Designing a minibinder against a DUF86 domain-containing protein

The target is a DUF86 domain-containing protein from Lentisphaerota, and the sequence used here may represent a single domain of it.

Target sequence: MDNMLIMNKIESLRRCIGRIREKTPETSAQLESDLDLQDIVTVNLERAVQASVDIAAHIIADIESPAPETMSEAFVIIEKKGFISKDVSARMQKAVAFRNIAVHAYQKMNWNIVHKIATEGIRDFVEFTRQISEKLENAADRRPTTENR

The site is mostly helical. It includes the target's E69 to E73, a helix running from Q93 to A105, the K108 to N110 loop, and a further helix carrying I113 to I117. The binder is a 94-residue helical minibinder.

Starting design: MKERIRRILEKHKPELLEILEKKGAKAFVKAVLSIAEKEDVEEGDEIGELVGLEEFIKLVERPEVLKDLKKDPELYAELAIGAYRRQKEEEEAQ

The two are predicted to dock like this:
């Protein structure tokens, strides 16, 4: 049961990554001049962060660890429990900081930095999902690999 | 994150946390920037450059963001330096 919920959230995260890749224009100037692209890219970055936090929170509940007090703390906990590396944990905590800024300062954002996050930073979400998926497969007691899709 | 910035923030962390608890997030940010200036720290975290210093201070005074700052004061110190750097660059481009 718990792995199914986590896998559903991973699929949601992958869809966000796909939309960001599809909709992020070639240059930051194009992003700064197009309110529709700004909305699409920002919403999907925010949703990617939220989906990542939801995955971490679900793992924490499954291992019966105390609930995190903040979104960033969720990543610290699963790092200490061995689900993600220290580097991925640090990068995901920065993703939460980005989300906090985007939610509250949208009209003042530096779209050059947003463009850099959308083009270079989405790799952090990809590596996060890879590390989580790997740990879930190892914990599943060697079920036939054709069943893990 | 540079090793020098990490050492400086870790060295001052007890003082910064006390300022945060007693005087609030704006005072915390000002203290971080004073330390960065004294120690000649030029580069923070690029995520902080998303906004200028005025907007960053408003952000960290929000209750939900303040919770994150309290749990990770070193990160938010680096973000503050980034926001300050953006503000200085914009002023100098005039």

All structures here are computed, so every effect on binding is a prediction rather than a measurement. Each mutant is made from, and compared with, the working design, meaning the best one so far. Substitutions always refer to the binder.

Q: L50, in the binder's third helix, rests against target F98, I101 and I113 and forms a backbone-to-backbone hydrogen bond with target N110. What does L50G do?

A: The mutant is predicted to bind more weakly and is dropped. Glycine keeps the backbone bond but has no side chain to cover the hydrophobic patch, which probably explains the loss.

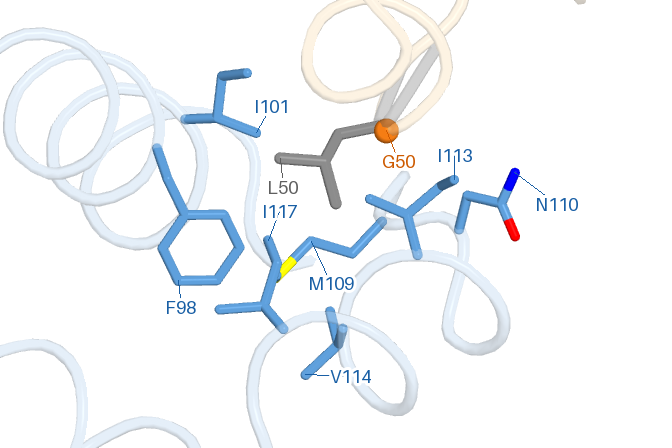
L50G near target F98, I101, N110 and I113, with the old side chain gray, the new one orange and target residues blue. Throughout, dashed lines are the polar contacts of just the one model drawn; a bond that most other predictions lack is treated as absent in the text.

Q: Binder E64, in the fifth helix, hydrogen-bonds to target H104. How does E64D compare?

A: It ranks about level, and E64 stays. The shorter aspartate only grazes H104, suggesting that this hydrogen bond contributes little.

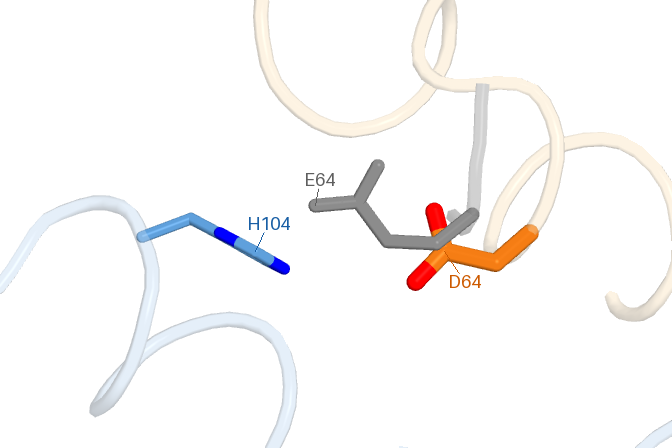
E64D beside target H104.

Q: What happens when L50, seated on target F98, I101 and I113, becomes aromatic in L50Y?

A: This mutant comes out behind in the prediction. Tyrosine still meets target F98 and I101 and reaches A102, M109 and V114, but loses I113 and the backbone bond to N110. The bulky ring may displace the binder's backbone, so leucine is kept.

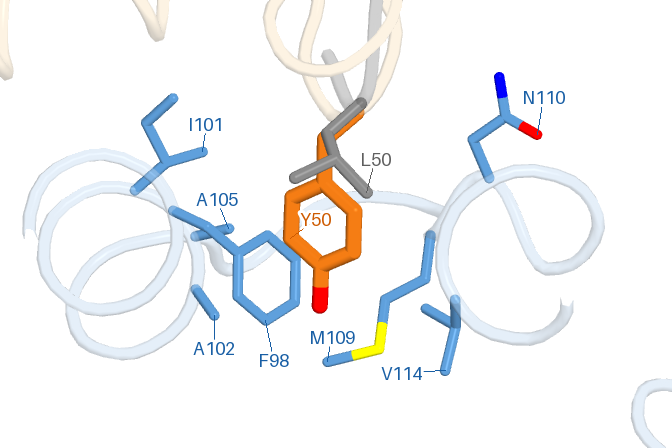
L50Y among target F98, I101, A102, M109 and V114.

Q: Binder E49, in the third helix, makes a backbone hydrogen bond to target N110. What is the effect of E49D?

A: It is predicted to impair binding and is not kept. Aspartate retains the bond and touches target I113, while binder I47 shifts from target I117 to K94. The contacts give no clear cause, though a charge held closer to this hydrophobic surface may be unfavorable.

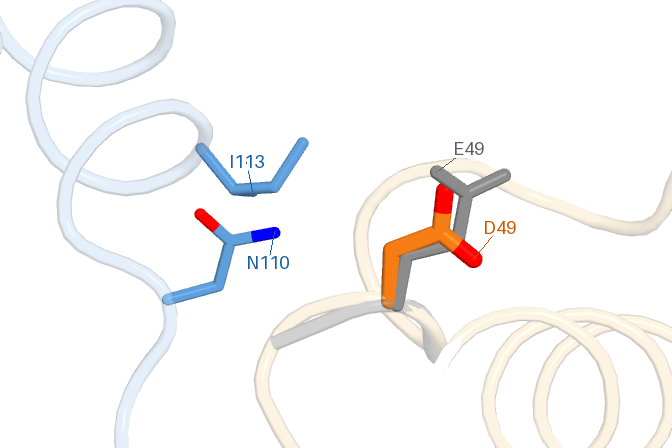
E49D with target N110 and I113.

Q: L9, in the binder's first helix, makes no consistent contact with the target. Does L9V matter?

A: The prediction is essentially unchanged, and L9 remains. Valine also stays clear of the target, as fits a conservative change away from the interface.

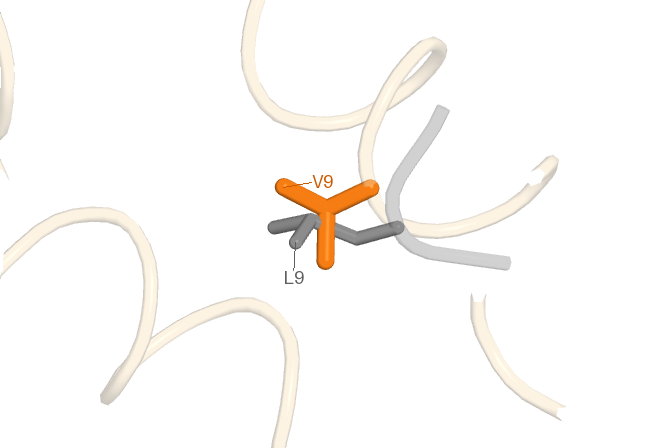
L9V, with no target residue near enough to show.

Q: R86, in the binder's sixth helix, leans on target N110. How does R86Y fare?

A: The mutant is predicted to bind more tightly and becomes the working design. Tyrosine meets the same N110, so no new partner explains the gain. Its flat ring may suit the asparagine better, or removing a positive charge near target K108 may help.

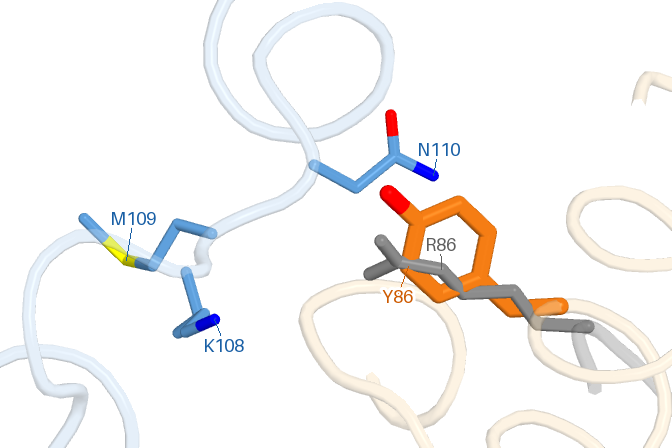
R86Y beside target K108, M109 and N110.

Q: Binder E49 has its backbone bond to target N110 and now touches I113, loop residue V51 contacts target I101, and V65 in the fifth helix contacts target N100. What follows from E49I/V51I/V65S?

A: It ranks far lower and is discarded. The mutant cannot be placed reliably on the target, so its contacts are unknown. A lost charge, added bulk and lost hydrophobic contact are all possible causes, and no one substitution can be blamed.

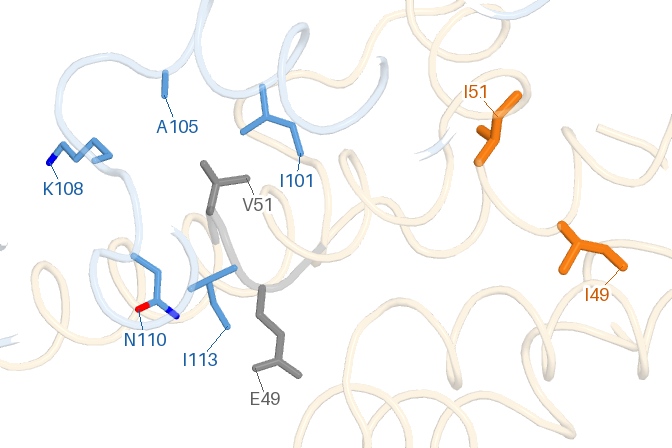
V51I and E49I overlaid on the working design's pose, near target I101, N110 and I113.

Q: D72, in a binder loop, only brushes target Q93. What does D72N bring?

A: It is predicted to strengthen binding and joins R86Y in the working design. Asparagine hydrogen-bonds to Q93, and binder D68 gains a hydrogen bond to target S72. Unlike aspartate, an amide can donate as well as accept, which plausibly makes it a better partner for glutamine.

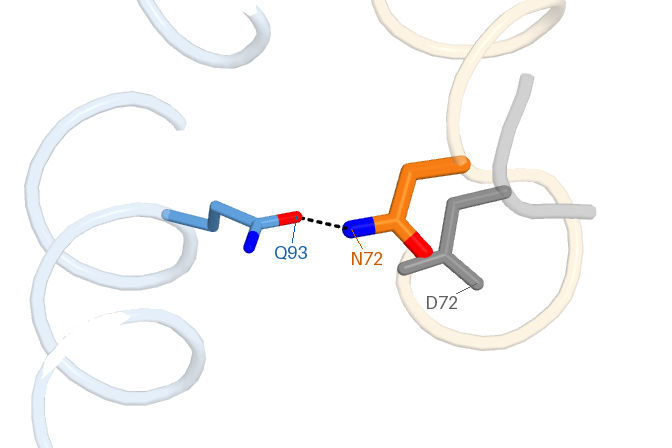
D72N next to target Q93.

Q: Binder Y86 lies against target N110. How does Y86L compare?

A: Leucine ranks lower, so tyrosine stays. The mutant has no lasting target contact at this position. Arginine and tyrosine both reach N110, and leucine is probably too short.

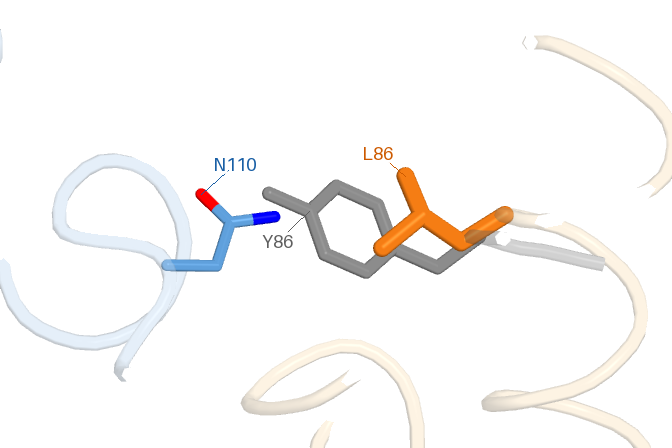
Y86L near target N110.

Q: L75, in the binder's sixth helix, sits against target K94. What is predicted for L75N?

A: The substitution is predicted to weaken binding and is set aside. Asparagine still touches K94, and binder E78 gains a salt bridge to that lysine, but binder Y76 loses its hydrogen bond to target N100. Leucine probably suits the hydrocarbon stem of K94 better than a polar amide does.

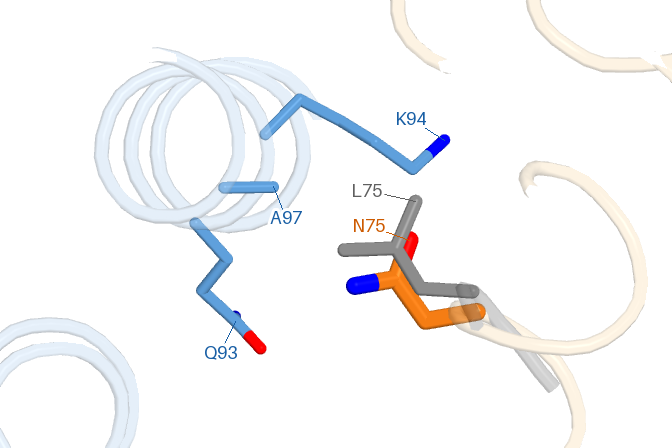
L75N with target Q93, K94 and A97.

Q: K67, in the binder's fifth helix, contacts target T70. What does K67M change?

A: The two designs come out roughly even, and K67 is retained. Methionine touches T70 as well, so the lysine's charge seems unimportant here.

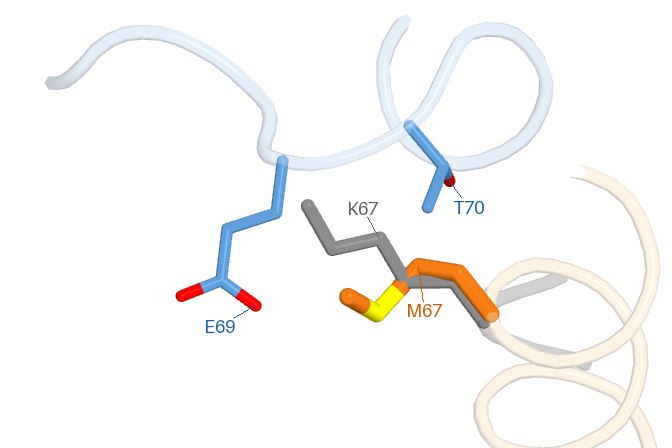
K67M beside target E69 and T70.

Q: Y76, in the binder's sixth helix, hydrogen-bonds to target N100. What about Y76Q?

A: There is no clear change in predicted binding, and Y76 stays. Glutamine makes no regular target contact, while binder I47 picks up target A97 and binder D68 switches its hydrogen bond from target S72 to T70. The tyrosine's bond may be dispensable, or these shifts may compensate.

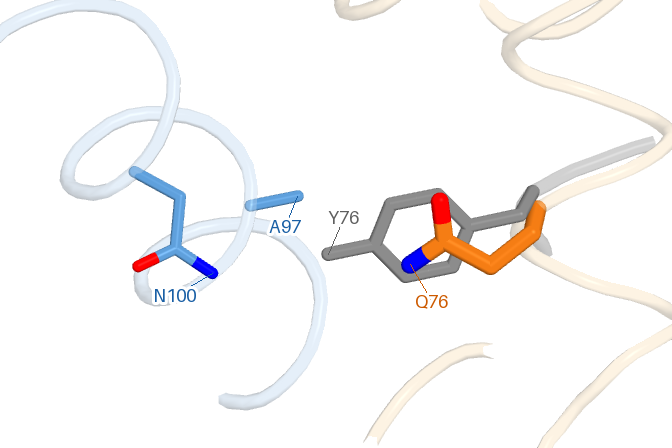
Y76Q near target A97 and N100.

Q: D45, in the loop before the binder's third helix, forms a salt bridge with target K94. How does D45Y do?

A: It is predicted to bind much more weakly and is rejected. Tyrosine lies against K94 but cannot pair with its charge, and binder I47 loses target I117. The salt bridge is probably a major anchor, although the ring may also disturb the loop.

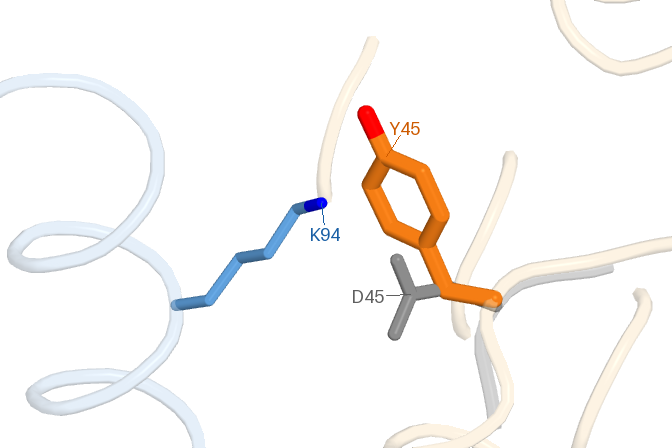
D45Y beside target K94.

Q: D68, in the binder's fifth helix, hydrogen-bonds to target S72. What results from D68N?

A: The mutant comes out behind in the prediction, leaving D68 in place. Asparagine loses the bond and only skims target T70 and N100, and binder R6 ends up near the similarly charged target K94. A charged carboxylate is probably the better acceptor for this cluster of polar groups.

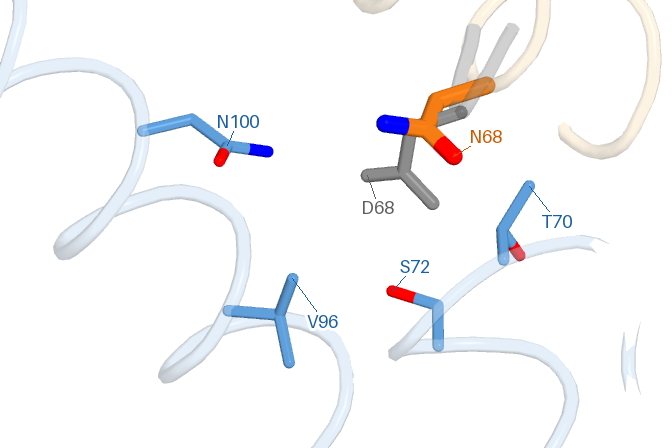
D68N among target T70, S72, V96 and N100.

Q: Binder L50 still covers target F98, I101 and I113 and bonds through its backbone to N110. What does L50F do?

A: It is predicted to impair binding, and leucine is kept. Phenylalanine preserves all those contacts and adds target A102, so the contacts alone do not explain the result. Taken with glycine and tyrosine, it suggests a pocket that needs filling but fits leucine's shape better than a ring.

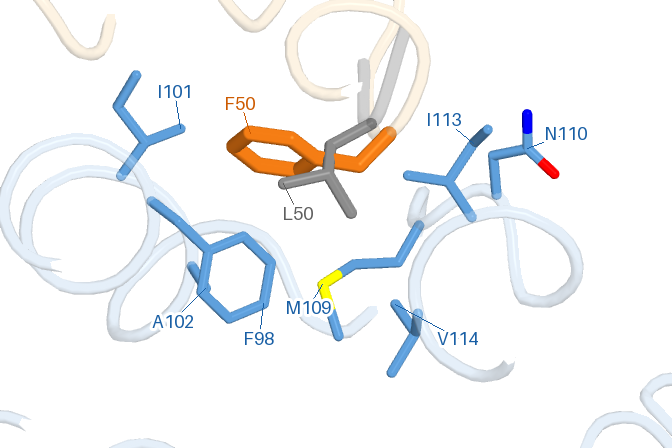
L50F among target F98, I101, A102, N110 and I113.

Q: L59, in the binder's fourth helix, contacts target I101 and H104. Loop residue R62 rests on and hydrogen-bonds to that H104, while R85 in the sixth helix has no stable target contact. How does L59I/R62D/R85K fare?

A: This mutant is predicted to improve binding, and all three substitutions enter the working design. I59 and D62 keep their predecessors' contacts, and K85 remains off the target. Binder E55 gains target A105, binder F56 gains target I101, and binder I47 trades target I117 for K94, while binder E64 loses its bond to target H104. A closer fit along the target helix, or an acid beside the histidine, may be responsible, but no substitution can be credited alone.

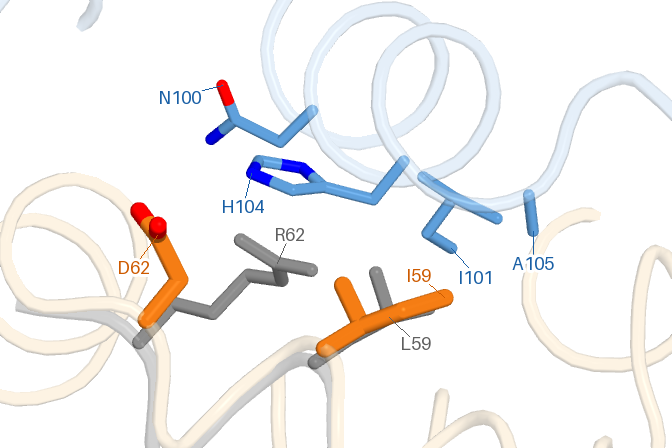
L59I and R62D with target N100, I101, H104 and A105.

Q: I47, in the binder's third helix, touches target K94 and F98. What is the effect of I47L?

A: It ranks about the same, so I47 is retained. Leucine keeps both partners and adds target A97, while the contacts of binder E55 and F56 with target A105 and I101 disappear. Either branched hydrophobic residue seems to serve.

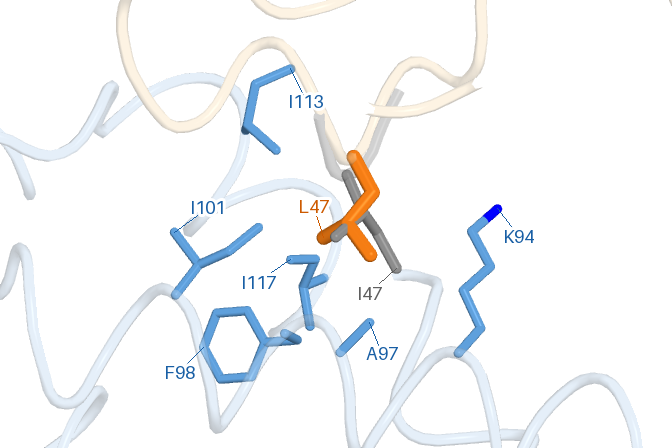
I47L near target K94, A97 and F98.

The best design overall carries L59I/R62D/D72N/R85K/R86Y. It ranks far higher than the start, and its interface is predicted with confidence.

Final design: MKERIRRILEKHKPELLEILEKKGAKAFVKAVLSIAEKEDVEEGDEIGELVGLEEFIKIVEDPEVLKDLKKNPELYAELAIGAYKYQKEEEEAQ

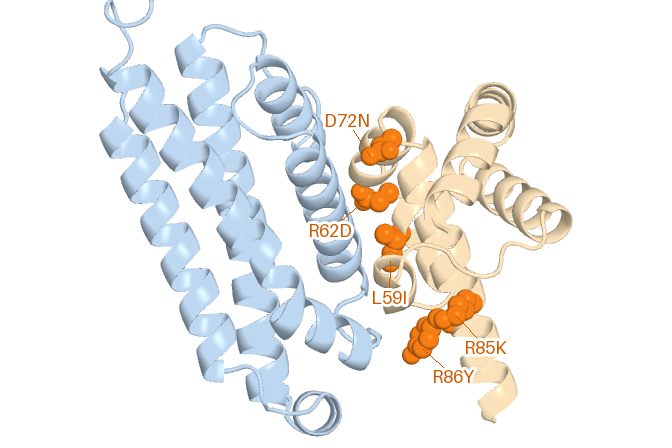
The final complex, with the target pale blue, the binder pale orange and side chains that differ from the start as orange spheres.

The predictions favor a binder that covers target F98, I101 and I113 with aliphatic side chains. Leucine is preferred at binder position 50, with its backbone bonded to target N110, and isoleucine or leucine serves at 47. At target K94, they favor an aspartate at binder position 45 to pair with the charge and a leucine at 75 alongside it.

Around this core, they favor binder D68 for target S72 and N100, binder N72 for target Q93, and binder Y86 against target N110. Binder I59 and D62 meet target H104, though they are supported only as part of a combined change. Positions 9, 64, 67 and 76 tolerate the substitutions tried.

The predictions argue against glycine or aromatic rings at binder position 50, replacing the acid at 45 or 68, shortening E49, a polar residue at 75, leucine at 86, and the combination E49I/V51I/V65S.